# Fitting a minibinder to the hydrophobic helices of a Thermococcus ATPase

How does a small protein cover a surface made mostly of greasy side chains? This site on a putative ATPase from an unclassified Thermococcus presents helical leucines, valines and aromatic rings, with a few charged groups along the rim.

Target sequence: MDRAVSILDGILGWLVLFGVKYLETKDFEKAMEATLNVAKGLLFGDLGELERRSRRYTEILRAIALGYSRWGLIRDYLAVKGMKTPEPRLYELLKNLKKRGWVEEENREYRLADPVVKLILRGS

Starting minibinder, 89 residues: MREENRRALESLPPETPELRAFMRMFIRAWRRYADRLPLARRALDILEAADREGAFHTVVVLAGLFAKSRPRPPSSAEILDYLEEELSQ

The two are predicted to dock like this:
């Protein structure tokens, strides 16, 4: 619930920020770039905290952002990145990401809760 | 809608397919919360109407104009109050 409220406020904040940048630049691509640069700065601390707990957290998020949305695809992505993860640990990592509100699961597919995070992670 | 806002809208580049795709991501995200959070329901109603009417550009610009008119960042409720008023007849 608290992450859900935070995500909702953040999404409205992105709308407002984009509107301000669009008025300043009069160019969609420049406004989007400026908005995403601010978003990266704001999210850097939160993503850094996750990475300090385990690099696997940020790589799981990146896998999902790239479209590897099912358990086996995430597992295989981690293995290719040199982060082979025993299945009990992968379960715990995904459970924690869901608990903290970073990912959502429906019909055995994972998605990022915040679409701006998806855009940022795909561009890195 | 205030006349100054309408003039500002007319002076800006029109809605693009990229803006529509960006806003549709937010619609999908908000649908998850609309049954639990009244603000999410209000936001979703505005954005789904904008999708149907080709008016995402209008919503984005109005939100930006509102934010610029204020000494501090507006709350989510204030944004939605403003948008609902400006988008109504």
């Amino acid at each position: 619930m608290d992450r859900a409220v935070s995500i909702l406020d953040g999404i409205l904040g992105w709308l407002v920020l984009f509107g301000v940048k669009y008025l300043e630049t009069k160019d969609f691509e420049k406004a989007m770039e400026a908005t995403l640069n601010v978003a990266k700065g704001l999210l850097f601390g939160d993503l850094g905290e996750l990475e300090r707990r385990s690099r696997r957290y940020t790589e799981i998020l990146r896998a999902i952002a790239l479209g590897y949305s099912r358990w086996g695809l995430i597992r295989d992505y981690l293995a290719v990145k040199g982060m082979k993860t025993p299945e009990p640990r992968l379960y715990e990592l995904l459970k924690n990401l869901k608990k903290r509100g970073w990912v959502e699961e429906e019909n055995r597919e994972y998605r990022l809760a915040d679409p701006v995070v998806k855009l940022i992670l795909r561009g890195s | 809608m205030r006349e100054e806002n309408r003039r500002a809208l007319e002076s800006l580049p029109p809605e693009t397919p990229e803006l529509r795709a960006f806003m549709r991501m937010f619609i999908r995200a908000w649908r998850r919360y609309a049954d639990r959070l009244p603000l999410a329901r209000r936001a979703l109603d505005i954005l789904e109407a904008a999708d149907r009417e080709g008016a995402f550009h209008t919503v984005v610009v109005l939100a930006g104009l509102f934010a610029k008119s204020r000494p501090r960042p507006p709350s989510s409720a204030e944004i939605l109050d403003y948008l609902e008023e400006e988008l109504s007849q």

All structures and binding outcomes here are computed predictions, and none comes from an experiment. Each variant carries one or two swaps in the binder and is compared with the reference, the best design so far.

## The central helical face

Do A40M and A67M weaken the interaction with the target?

Result: Yes, the predicted interaction is far weaker. In the binder, Ala40 of helix 3 rests against target Leu8, while Ala67 of helix 4 grazes target Val16 and Val20. The variant cannot be placed reliably. Methionine may crowd either spot, but the two effects cannot be separated.

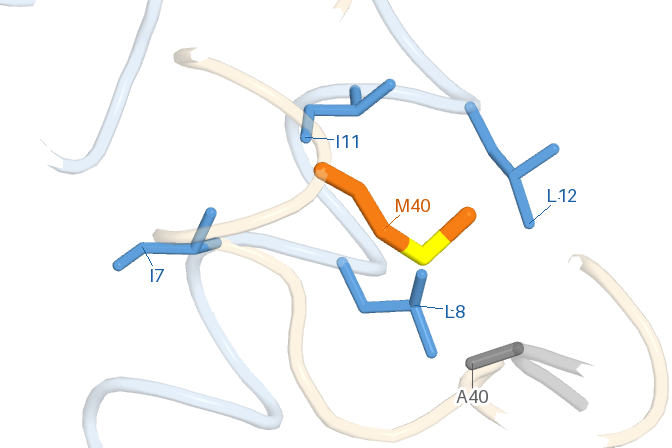
A40M, laid onto the earlier design's pose, with the old side chain gray, the new one orange, and target Ile7, Leu8, Ile11 and Leu12 blue. In every panel, a dashed line is a polar contact in that particular model; a bond that most other predictions lack is treated as absent in the text.

Do V60W and L65V favour or disfavour binding?

Result: They disfavour predicted binding. On binder helix 4, Val60 touches target Phe18, and tryptophan extends to Leu15, Tyr22 and Phe28 as well. Position 65 keeps target Leu23, but binder Leu19 loses target Phe18. The large ring may disturb neighbouring packing, though neither swap is tested alone.

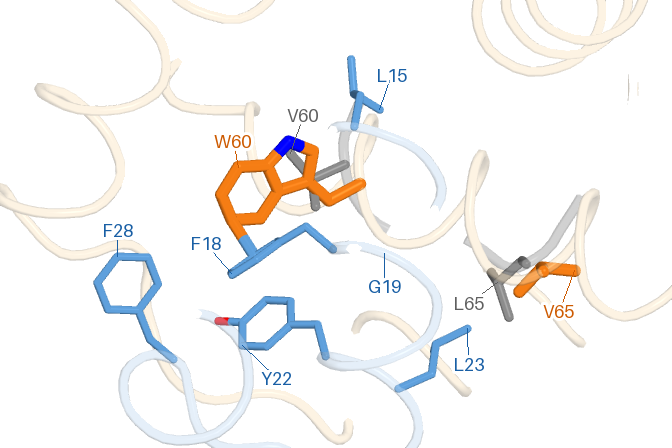
V60W and L65V beside target Leu15, Phe18, Tyr22, Leu23 and Phe28.

Does the A40F variant still hold the target as well?

Result: No, it is predicted to hold on less well. Alanine meets target Leu8, whereas phenylalanine finds no lasting partner, and binder His57 and Ala63 lose target Tyr22 and Val16 respectively. As with methionine, there may be too little room.

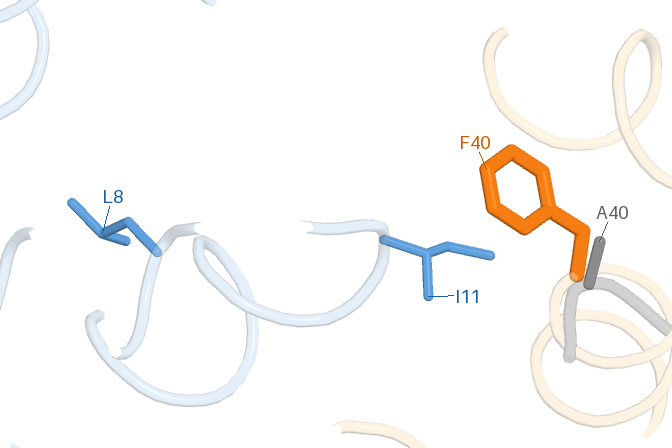
A40F near target Leu8 and Ile11.

Does the binder bind better with G64F and S76L?

Result: No, modelled binding is far worse. Binder Gly64 skims target Val16, Gly19, Val20 and Leu23, and Ser76 on binder helix 5 hydrogen-bonds to target Asp9. No trustworthy pose emerges afterwards. A ring may not fit the glycine's gap, and leucine cannot make the serine's bond, so either could be responsible.

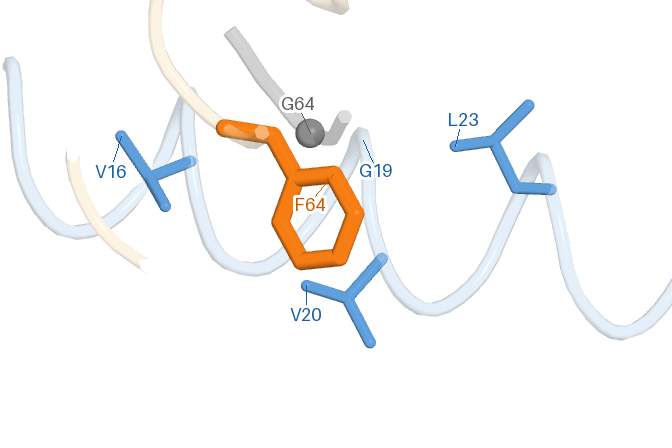
G64F facing target Val16, Gly19, Val20 and Leu23.

## The rim and the aromatic patch

Does E18A weaken the interaction?

Result: Yes, the computed interaction weakens greatly. Glu18 on binder helix 2 lies against target Phe28, and with alanine the complex has no dependable arrangement. Glutamate's carbon stem may help cover the ring, although one contact hardly explains so large a loss.

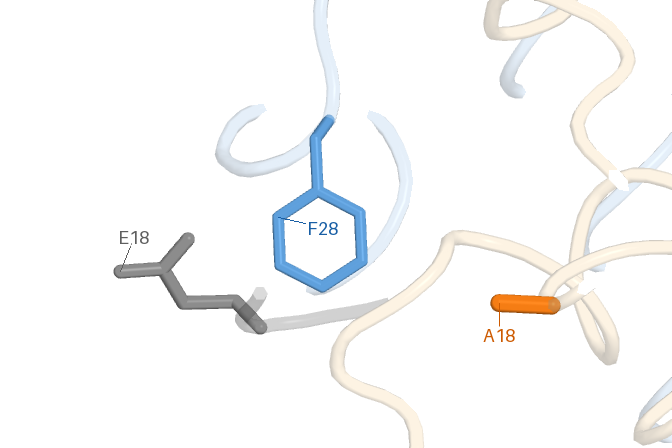
E18A, laid onto the earlier design's pose, beside target Phe28.

Is binding favoured or disfavoured by P13I and S76H?

Result: It is disfavoured in the prediction. Binder Pro13, in a loop, touches target Lys26 and makes a backbone hydrogen bond to target Tyr22, while binder Ser76 bonds to target Asp9. The variant's placement is uncertain. A looser loop or an oversized replacement for serine could each contribute.

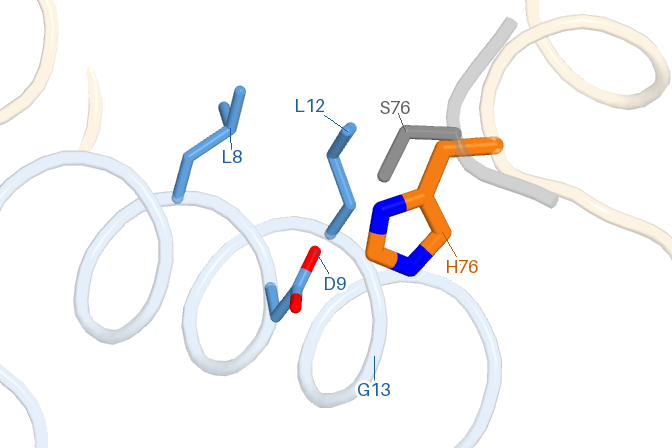
S76H near target Leu8, Asp9, Leu12 and Gly13.

Does the variant with L12M and Y33L hold on as well as before?

Result: Yes, and it is predicted to hold better, so it becomes the reference. In the binder's loop, Met12 keeps target Tyr22 and Lys26 and adds Leu23. On helix 2, Leu33 gives up tyrosine's hydrogen bond to target Glu104 but adds target Ile7 and Leu8 to the existing Ala4 contact. Binder Lys68 also gains a salt bridge to target Glu24. Broader hydrophobic packing plausibly helps, with the credit belonging to the pair.

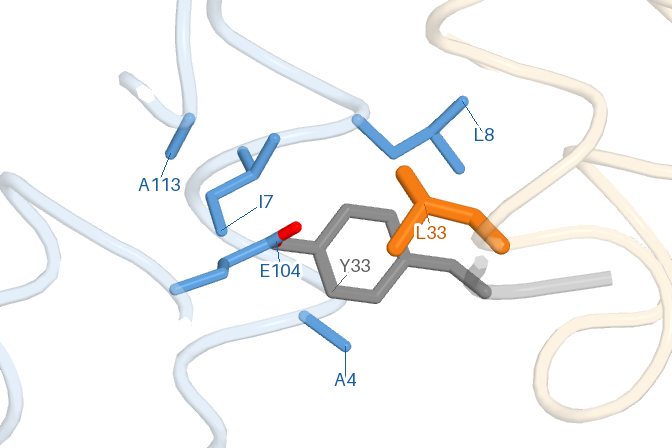
Y33L among target Ala4, Ile7, Leu8 and Glu104.

Is binding better with V60Y?

Result: No, it is predicted to be worse. Binder Val60 now touches target Phe18 and Tyr22, and tyrosine adds Leu15 and Gly19. However, binder Phe22 loses target Phe28, and the Lys68 salt bridge disappears. Like tryptophan, this ring seems to gain contacts at the expense of other binder residues.

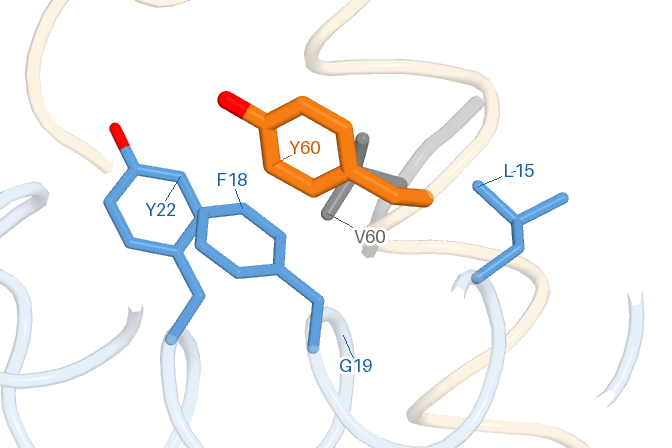
V60Y against target Leu15, Phe18, Gly19 and Tyr22.

Does K68R weaken the interaction?

Result: No, the modelled interaction is essentially unaffected, and lysine stays. Binder Lys68 touches target Val20 and pairs with Glu24, whereas arginine leans on target Leu23. Either long, positive side chain appears acceptable, even without that salt bridge.

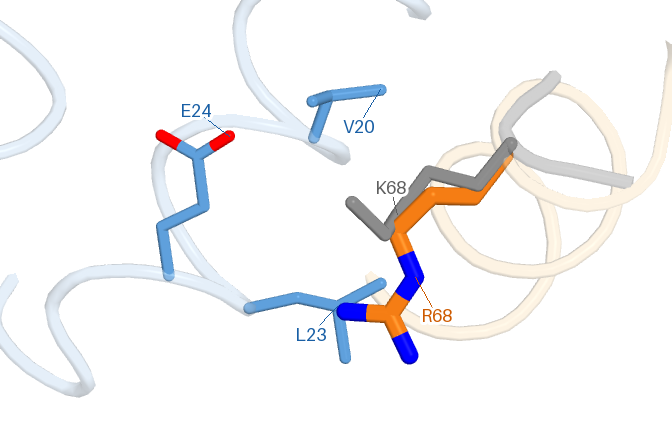
K68R beside target Val20, Leu23 and Glu24.

Do P13M and P14K favour or disfavour binding?

Result: They disfavour computed binding. Binder Met13 still meets target Tyr22 and makes a backbone hydrogen bond to it, but lacks proline's contact with target Lys26. Binder Pro14 only brushes that tyrosine, and Lys14 has no stable partner. Farther away, binder Leu33 loses target Ala4 and Leu8. Both variants that replace Pro13 fare worse, suggesting that loop stiffness matters, though neither isolates it.

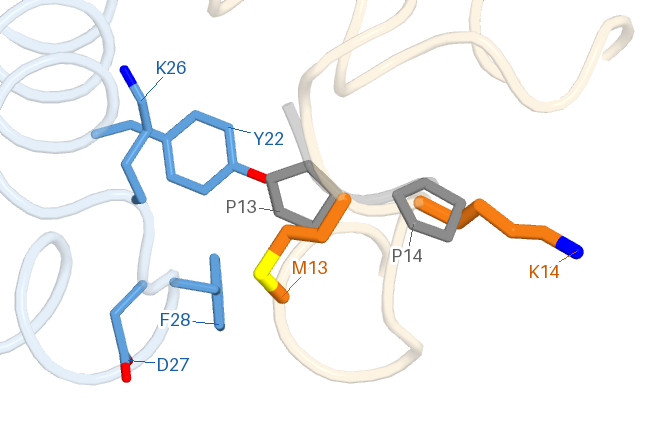
P13M and P14K near target Tyr22, Lys26, Asp27 and Phe28.

## Along binder helix 2

Does the variant with E18M and F26W keep as good a hold?

Result: No, its predicted hold is poorer. Binder Met18 retains target Phe28 and adds Glu29. Binder Phe26 sits against target Ile11, Trp14 and Leu15, and tryptophan trades Leu15 for Pro115 and Val116. Binder Leu33 also loses target Ile7. The larger ring may shift the helix, or the lost charge at position 18 may matter.

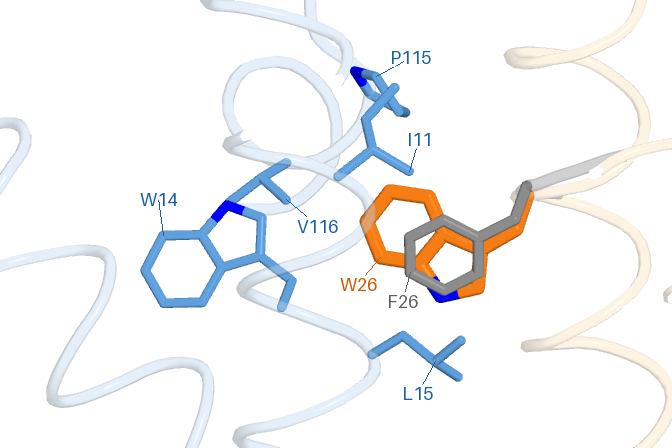
F26W among target Ile11, Trp14, Leu15, Pro115 and Val116.

Does the binder bind better with W30F and H57R?

Result: Yes, predicted binding is better, and both swaps enter the reference. Binder Phe30 meets target Leu8, Ile11 and Leu12, just as tryptophan does. At position 57 on helix 4, neither histidine nor arginine makes a steady contact in this comparison. The smaller ring may fit more easily, but the contacts do not explain the gain.

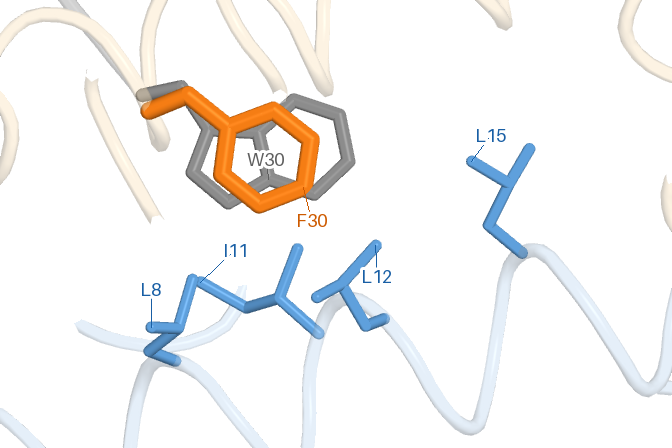
W30F against target Leu8, Ile11, Leu12 and Leu15.

Do F26I and L39I weaken the interaction?

Result: Yes, they weaken the modelled interaction. Binder Ile26 keeps target Ile11 but loses Trp14 and Leu15, while position 39 touches target Leu8 before and after. The shorter, branched residue at 26 probably leaves hydrophobic surface uncovered, although L39I could contribute.

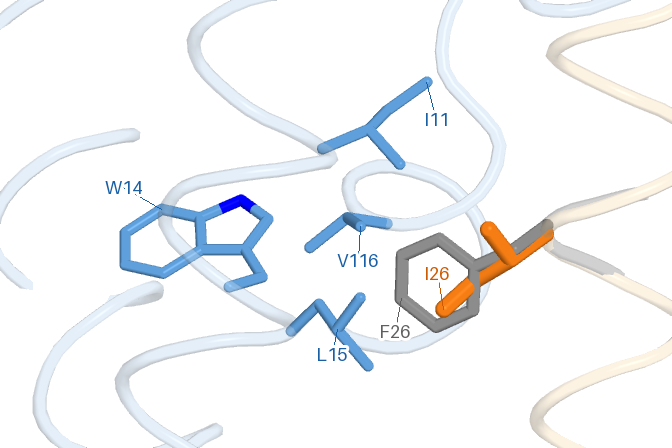
F26I near target Ile11, Trp14, Leu15 and Val116.

Does F30L favour or disfavour binding?

Result: It favours predicted binding and is carried forward. Of phenylalanine's partners, target Leu8, Ile11 and Leu12, leucine keeps only Ile11. Along the same helix, binder Phe22 gains target Trp14, Phe26 gains target Pro115 and Leu33 regains target Ile7. Some other contacts lapse, including the Lys68 salt bridge. Less bulk at position 30 may let the whole helix settle more comfortably.

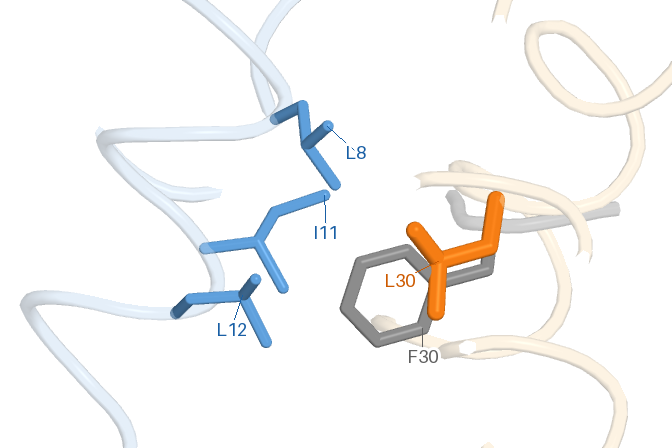
F30L beside target Leu8, Ile11 and Leu12.

## The flanks of the hydrophobic face

Does the L33Y variant hold the target as well as the reference?

Result: No, it is predicted to hold on far less well. Binder Leu33 nestles against target Ala4, Ile7 and Leu8, and restoring tyrosine leaves no reliable pose. This patch appears to prefer a compact aliphatic group. The starting design does accommodate tyrosine, so the size of the penalty may depend on the other swaps.

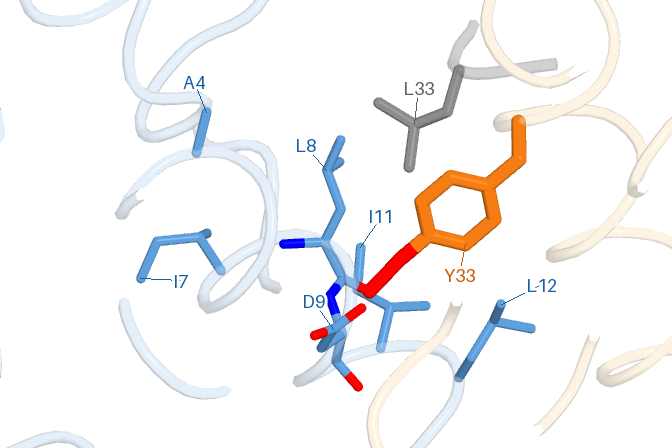
L33Y near target Ala4, Ile7, Leu8 and Ile11.

Is the target bound better with L37K?

Result: No, computed binding is worse. Binder Leu37, in the loop after helix 2, covers target Ala4, Val5 and Leu8, whereas lysine only grazes Leu8. A charged tip is probably a poor match for this nonpolar surface.

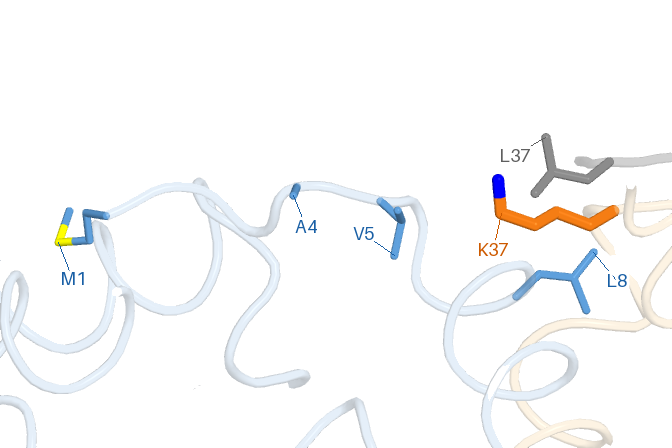
L37K beside target Met1, Ala4, Val5 and Leu8.

Does K68M weaken the interaction?

Result: Yes, the predicted interaction is much weaker. Methionine keeps lysine's contact with target Val20 and adds Leu23, while binder Ile79 loses target Leu12. These changes explain little, and this reference has no Lys68 salt bridge to lose. Since arginine is tolerated, positive charge or a water-friendly tip may be what counts.

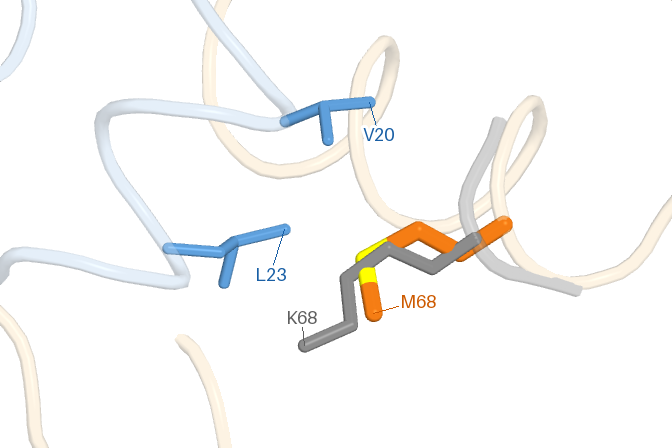
K68M against target Val20 and Leu23.

## What this surface asks of a binder

The best design combines L12M, W30L, Y33L and H57R. Its predicted binding is far better than that of the starting design, and its interface is modelled with confidence.

Final sequence: MREENRRALESMPPETPELRAFMRMFIRALRRLADRLPLARRALDILEAADREGAFRTVVVLAGLFAKSRPRPPSSAEILDYLEEELSQ

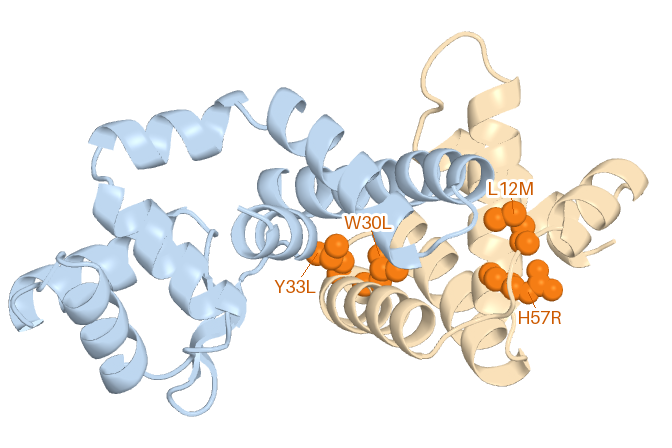
The final complex, with the target pale blue, the binder pale orange and side chains that differ from the start as orange spheres.

The predictions favour a hydrophobic face with carefully sized side chains. On binder helix 2, Phe22 and Phe26 pack around target Trp14, and variants with a larger or smaller residue at 26 fare worse, though each carries a second swap. Leucines at binder positions 30, 33 and 37 suit the aliphatic stretch from target Ala4 to Ile11, each supported by a single-swap comparison. Binder Met12, Pro13 and Val60 surround target Tyr22.

Among polar binder residues, the predictions favour keeping Glu18, a positive side chain at 68 and, less certainly, Ser76 opposite target Asp9. They argue against aromatic rings at binder positions 30, 33, 40 and 60, and against lysine at 37. Paired swaps also caution against enlarging Gly64 or Ala67 and against replacing Pro13 and Pro14. On this target, extra contacts at one position are a poor guide to predicted binding, so each side chain is best judged by how the whole interface fits around it.